# Tuning a minibinder against a phage single-stranded DNA-binding protein

The surface this binder covers is a patchwork of strands, loops and helical segments, where exposed aromatic rings lie among lysines and small polar side chains. It belongs to the single-stranded DNA-binding protein of Bacillus phage PZA.

Target sequence: MENTNIVKATFDTETLEGQIKIFNAQTGGGQSFKNLPDGTIIEATAIAQYKQVSDTYGDAKEETVTTIFAADGSLYSAISKTVAEAASDLIDLVTRHKLETFKVKVVQGTSSKGNVFFSLQLSL

Starting binder, a helical design of 77 residues: QSPLEQEAAILAALDAASAAIEADRGNLDDEITEQFKDLLDAIEDAIKASDMIDDDKEDLYHPVYKVMERLLYLKNQ

Predicted complex (target, then binder):
Amino acid sequence: MENTNIVKATFDTETLEGQIKIFNAQTGGGQSFKNLPDGTIIEATAIAQYKQVSDTYGDAKEETVTTIFAADGSLYSAISKTVAEAASDLIDLVTRHKLETFKVKVVQGTSSKGNVFFSLQLSL
Amino acid sequence: QSPLEQEAAILAALDAASAAIEADRGNLDDEITEQFKDLLDAIEDAIKASDMIDDDKEDLYHPVYKVMERLLYLKNQ
């Protein structure tokens, strides 16, 4: 709560409703959307990204969490720089065009050496 | 080397590879292209062999893939 550092959101984070969305994302624990099959479409009503501190490697490290708020009430989250970059662009687009609902596509790629990577796209 | 130092070294190597590819645009024959592919493969192997957690490795595989795409695009121009 006191350590929340909101980077961007598609909603007003200063309203009670916005504060509740952030609180639930941080405390309720979303499912990782990295576990979803390639091409999965999430019908979303909101996206937020916020920072948290991790000590995964023994030293404090700031990480960006991306959370997608689905229309069915599900939360999907990931800690990933690549996802955070895509989400930042999606938030800007959604906000500029005042979209109340939008489709987010989970994209998986595989390198020639068989290593998996993730991104997000806005789907129509 | 700590995992964070490993990450920084990998990013520096990838940035250098990307810059070298761009400097050689218009001169990318089959042999030179294969040398750059081998370099990018070595960088990917370094990511896989590192002490980073899987989520951090995944964040590095994507930019390597993008540099590979760029290489092949420039080769075929």

All structures and effects on binding described here are a prediction model's presumably reasonable guesses, not measurements.

At the start, binder helix 2 lies against target Ser111, Lys113 and Asn115, while helix 3 reaches target Lys34, Thr82, Phe117 and Phe118. The connecting loop and the beginning of helix 1 meet target Tyr57. Each mutant is made from, and compared with, the current lead, meaning the best design so far.

## 1. His62→Ser

His62→Ser, in binder helix 3, is predicted to be tolerated, and the current lead stays. Serine touches target Thr82 and Phe117 as histidine does, suggesting that a ring is not essential here. Elsewhere, binder Lys66 gains a salt bridge to target Glu85, while binder Asp56 approaches the like-charged target Glu63; these effects may offset each other.

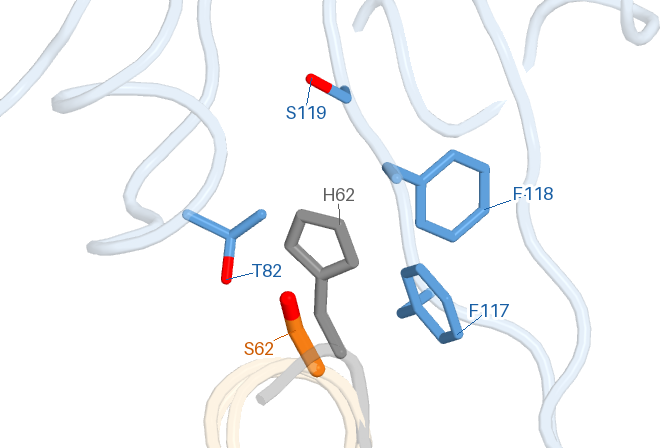
Binder His62→Ser, with the old side chain gray, the new one orange, and target residues including Thr82 and Phe117 blue. Dashes in these pictures mark polar contacts in a single prediction; the description keeps to bonds found in a majority of the models.

## 2. Glu58→Asn and Tyr65→Gly

Together, Glu58→Asn and Tyr65→Gly in helix 3 are expected to hurt, and both are discarded. In the current lead, Glu58 forms a salt bridge with target Lys34 and rests against target Phe118, while Tyr65 meets target Phe117. The mutant cannot be placed reliably on the target. Losing a charge, removing a ring or loosening the helix with glycine could each contribute.

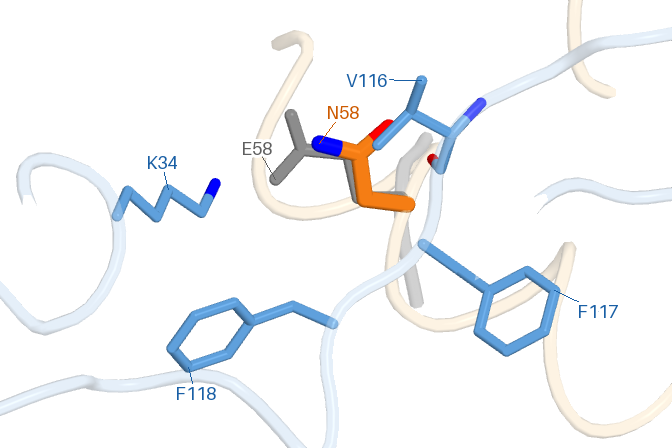
Binder Glu58→Asn with target Lys34, Val116, Phe117 and Phe118.

## 3. Glu44→Asn and Asp56→Met

With Glu44→Asn in helix 2 and Asp56→Met in helix 3, the binder is predicted to bind more weakly, so neither is kept. Glu44 normally hydrogen-bonds to target Ser111 and Asn115, and Asp56 to target Tyr57, with a salt bridge to target Lys61. The new arrangement is uncertain, but asparagine may be too short, and methionine cannot form a salt bridge.

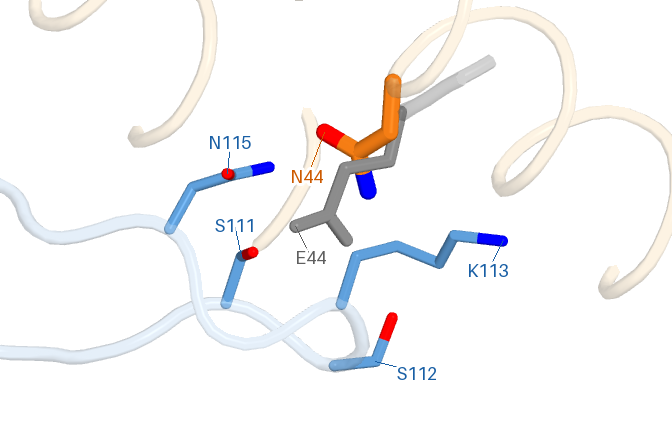
Binder Glu44→Asn with target Ser111, Lys113 and Asn115.

## 4. Met52→Leu and Ile53→Ser

The loop mutations Met52→Leu and Ile53→Ser leave predicted binding about the same, and the current lead stands. Leucine takes over methionine's contact with target Tyr57. Serine gives up isoleucine's packing against target Thr56 and Tyr57, but keeps the backbone hydrogen bond to Tyr57 and adds one through its side chain, apparently an even trade. Binder Asp59 also gains a hydrogen bond to target Thr82.

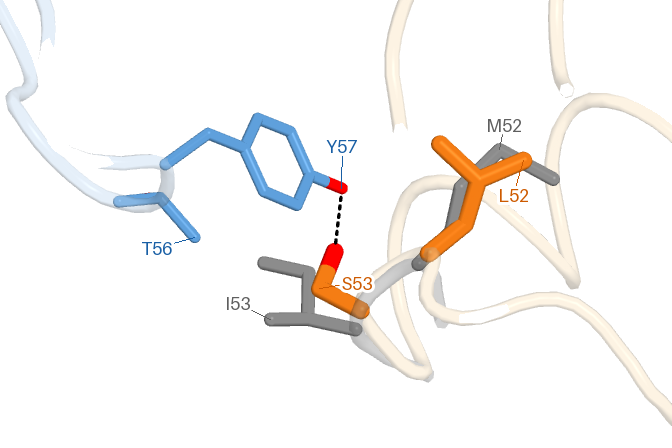
Binder Met52→Leu and Ile53→Ser with target Thr56 and Tyr57.

## 5. His62→Val

His62→Val is predicted to be damaging and is dropped. Histidine lies against target Thr82 and Phe117, but no dependable placement emerges with valine. Since the smaller serine is tolerated, lost bulk is an unlikely explanation. Valine branches at its β-carbon, next to the backbone, which may suit this helical site poorly.

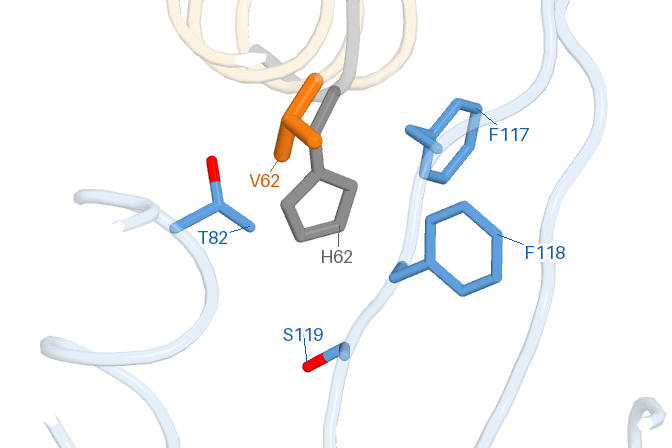
Binder His62→Val with target Thr82, Phe117 and Phe118.

## 6. Lys48→Glu and His62→Tyr

With Lys48→Glu in helix 2 and His62→Tyr in helix 3, the modelled interface improves, and this mutant becomes the current lead. Whereas lysine only grazes target Asn115, glutamate sits against it and forms a hydrogen bond. Tyrosine keeps histidine's contacts with target Thr82 and Phe117 while offering a larger ring. Either mutation, or both, could supply the gain.

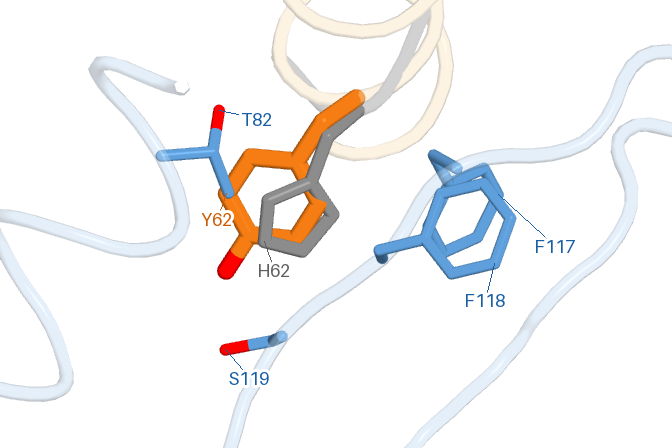
Binder His62→Tyr with target Thr82, Phe117 and Phe118.

## 7. Ala46→Ser, Met52→Leu and Ile53→Ser

Combining Ala46→Ser with Met52→Leu and Ile53→Ser is expected to make little difference, so the current lead is unchanged. Position 46, in helix 2, has no lasting target contact with either side chain. Leucine meets target Tyr57 more fully than methionine now does, and Ser53 again exchanges packing for a hydrogen bond to that tyrosine. Binder Leu4 picks up contact with target Lys61.

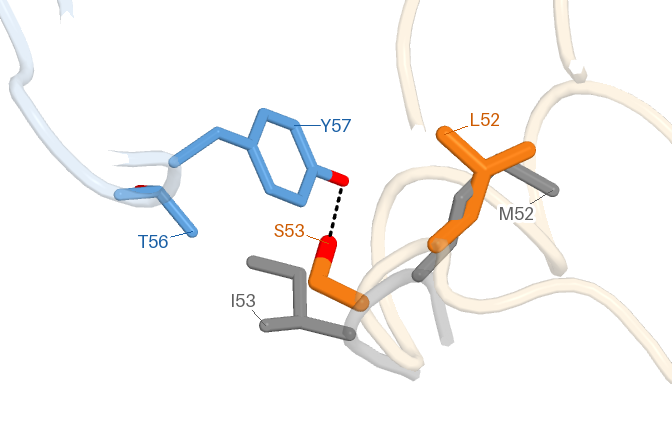
Binder Met52→Leu and Ile53→Ser beside target Thr56 and Tyr57.

## 8. Pro63→Ile

Pro63→Ile is expected to help slightly, and it joins the current lead. Neither residue makes steady contact with the target, so the effect is probably indirect: replacing proline restores a backbone NH and may steady helix 3. Binder Leu4 also gains contact with target Lys61, although the same contact brings no net benefit in mutant 7.

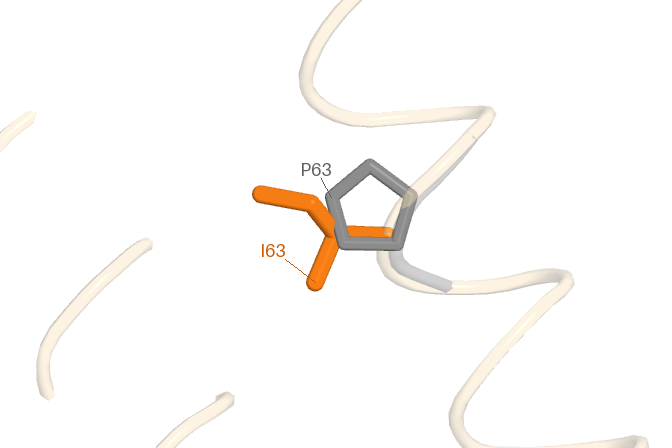
Binder Pro63→Ile, with no target residue near enough to be drawn.

## 9. Asp15→Thr, Ala20→Ser and Met52→Leu

Asp15→Thr, Ala20→Ser and Met52→Leu are predicted to be neutral as a set and are not adopted. The first two sit in helix 1 and do not consistently touch the target before or after. Leucine again firms up methionine's marginal contact with target Tyr57, without evident reward.

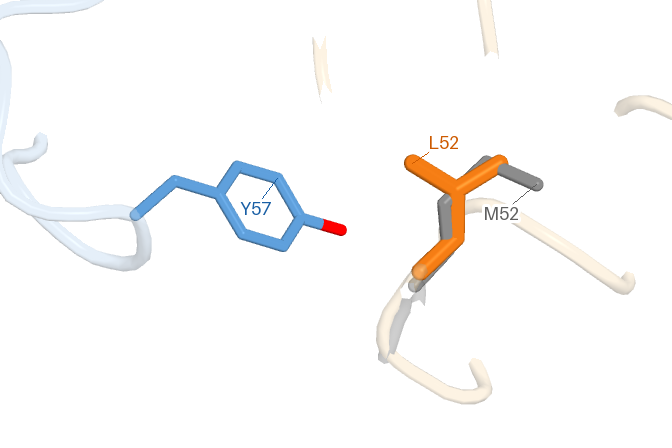
Binder Met52→Leu with target Tyr57.

## 10. Glu48→Leu and Tyr62→Ile

After Glu48→Leu and Tyr62→Ile, the modelled interface deteriorates sharply, and both are rejected. The complex is too uncertain to show new contacts. Leucine cannot reproduce glutamate's hydrogen bond to target Asn115, and isoleucine removes the ring facing target Thr82 and Phe117. Isoleucine is also β-branched, echoing valine in mutant 5, though the two mutations' effects cannot be separated.

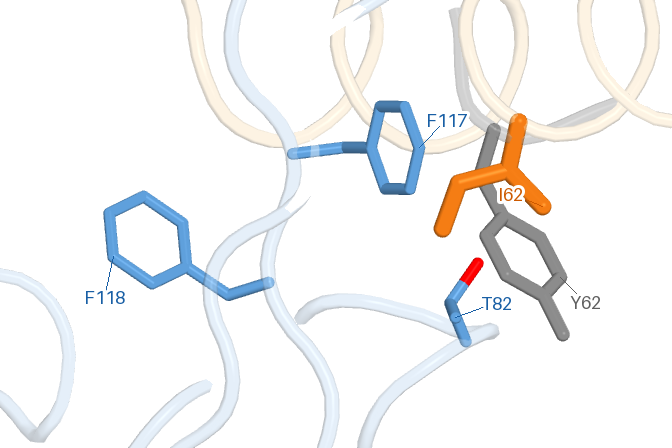
Binder Tyr62→Ile with target Thr82, Phe117 and Phe118.

## 11. Glu44→Asp, Asp55→Asn and Tyr61→Phe

The mutant carrying Glu44→Asp, Asp55→Asn and Tyr61→Phe is predicted to bind more weakly and is set aside. Asp44 retains the contacts with target Ser111, Lys113 and Asn115, and Phe61, in helix 3, still touches Asn115. Earlier in that helix, Asn55 replaces a salt bridge to target Lys34 with hydrogen bonds to that lysine and the backbone of target Ile79.

Elsewhere, binder Glu48 loses its hold on target Asn115, and binder Glu7 its salt bridge to target Lys81. Conservative mutations may thus preserve most local contacts while disturbing others.

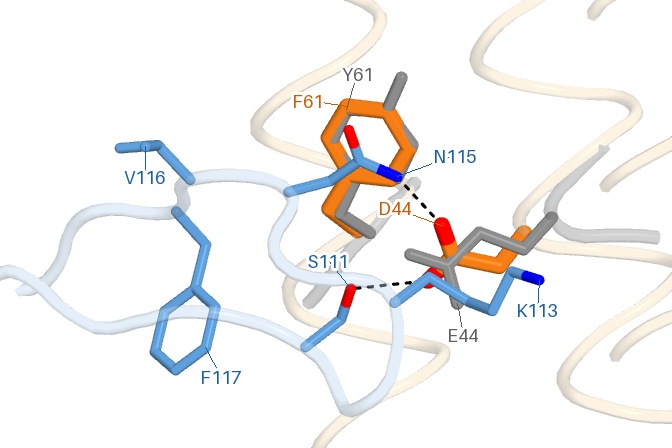
Binder Glu44→Asp and Tyr61→Phe with target Ser111, Lys113, Asn115 and Phe117.

## 12. Glu44→Arg, Ile53→Ser and Asp56→Lys

Glu44→Arg, Ile53→Ser and Asp56→Lys are together predicted to be severely damaging, leaving the current lead in place. No trustworthy binding geometry results. Because Ser53 is tolerated in mutants 4 and 7, suspicion falls on the charge reversals. Binder Glu44 lies against target Lys113 and binder Asp56 pairs with target Lys61, so positive replacements would plausibly be repelled.

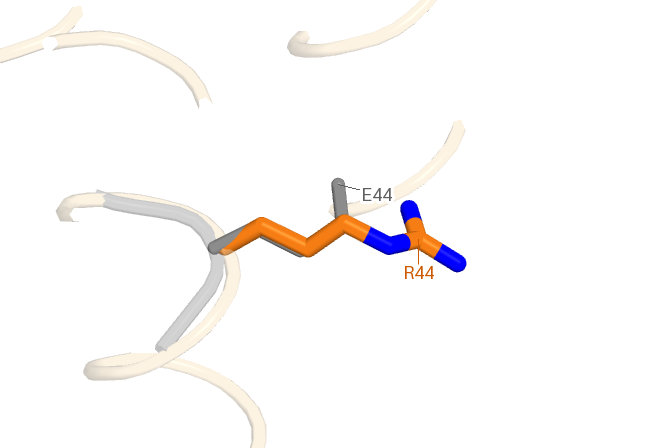
Binder Glu44→Arg, with the old binder overlaid on the new pose and no target residue near enough to be drawn.

## 13. Asp55→Glu

Asp55→Glu is expected neither to help nor to hurt, and aspartate stays. The longer side chain preserves the salt bridge to target Lys34 and reaches target Ile79. That gain may be balanced by lost contacts between binder Leu4 and target Lys61, and between binder Glu58 and target Val116.

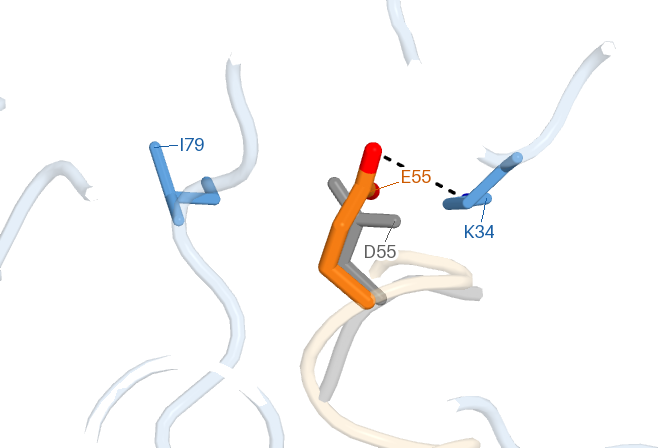
Binder Asp55→Glu with target Lys34 and Ile79.

## 14. Met52→Leu, Ile53→Ser and Glu58→His

With Met52→Leu, Ile53→Ser and Glu58→His, the binder is predicted to bind far more tightly, and all three enter the current lead. Leu52 and Ser53 both nestle against target Tyr57; serine adds a side-chain hydrogen bond to it but loses isoleucine's contact with target Thr56. His58 replaces glutamate's salt bridge to target Lys34 with a hydrogen bond and still touches target Val116 and Phe118.

The loop pair is neutral in earlier backgrounds, which points to His58, perhaps in concert with it. A polar ring may suit this mixed patch, covering hydrophobic groups while still engaging the lysine. However, His58 is never tried alone, and the contacts do not explain the size of the gain.

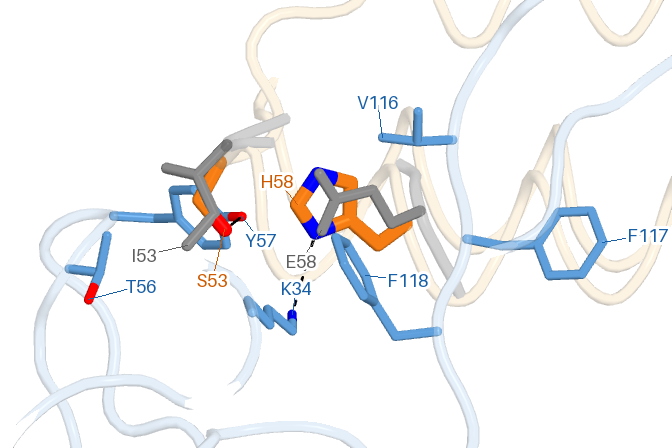
Binder Glu58→His and Ile53→Ser with target Lys34, Tyr57, Val116 and Phe118.

## What this target wants from a binder

The best design overall is mutant 14, which carries Lys48→Glu, Met52→Leu, Ile53→Ser, Glu58→His, His62→Tyr and Pro63→Ile. Its interface is modelled with confidence, and it is predicted to bind far more tightly than the starting binder.

Final sequence: QSPLEQEAAILAALDAASAAIEADRGNLDDEITEQFKDLLDAIEDAIEASDLSDDDKHDLYYIVYKVMERLLYLKNQ

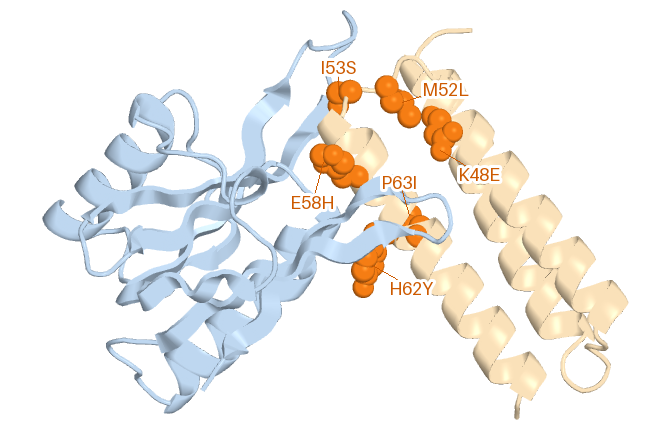
The final complex, with the target pale blue, the binder pale orange and side chains that differ from the start as orange spheres.

The predictions favor acidic binder residues facing the target's lysines and polar groups. Asp45, Asp55 and Asp56 pair with target Lys113, Lys34 and Lys61, respectively. Glu44 and Glu48 hydrogen-bond to target Asn115, and Asp59 to target Ser80 and Thr82.

Along helix 3, they favor rings: His58 against target Val116 and Phe118, Tyr61 against target Asn115, and Tyr62 and Tyr65 against target Phe117. Isoleucine is slightly preferred to proline at binder position 63. The binder loop is more permissive, accepting methionine or leucine at 52 and isoleucine or serine at 53 while keeping its backbone hydrogen bond to target Tyr57.

The predictions argue against β-branched residues at binder position 62. With less certainty, since these come only in combinations, they also disfavor removing or reversing the charges at 44 and 56, placing leucine at 48, and pairing asparagine at 58 with glycine at 65.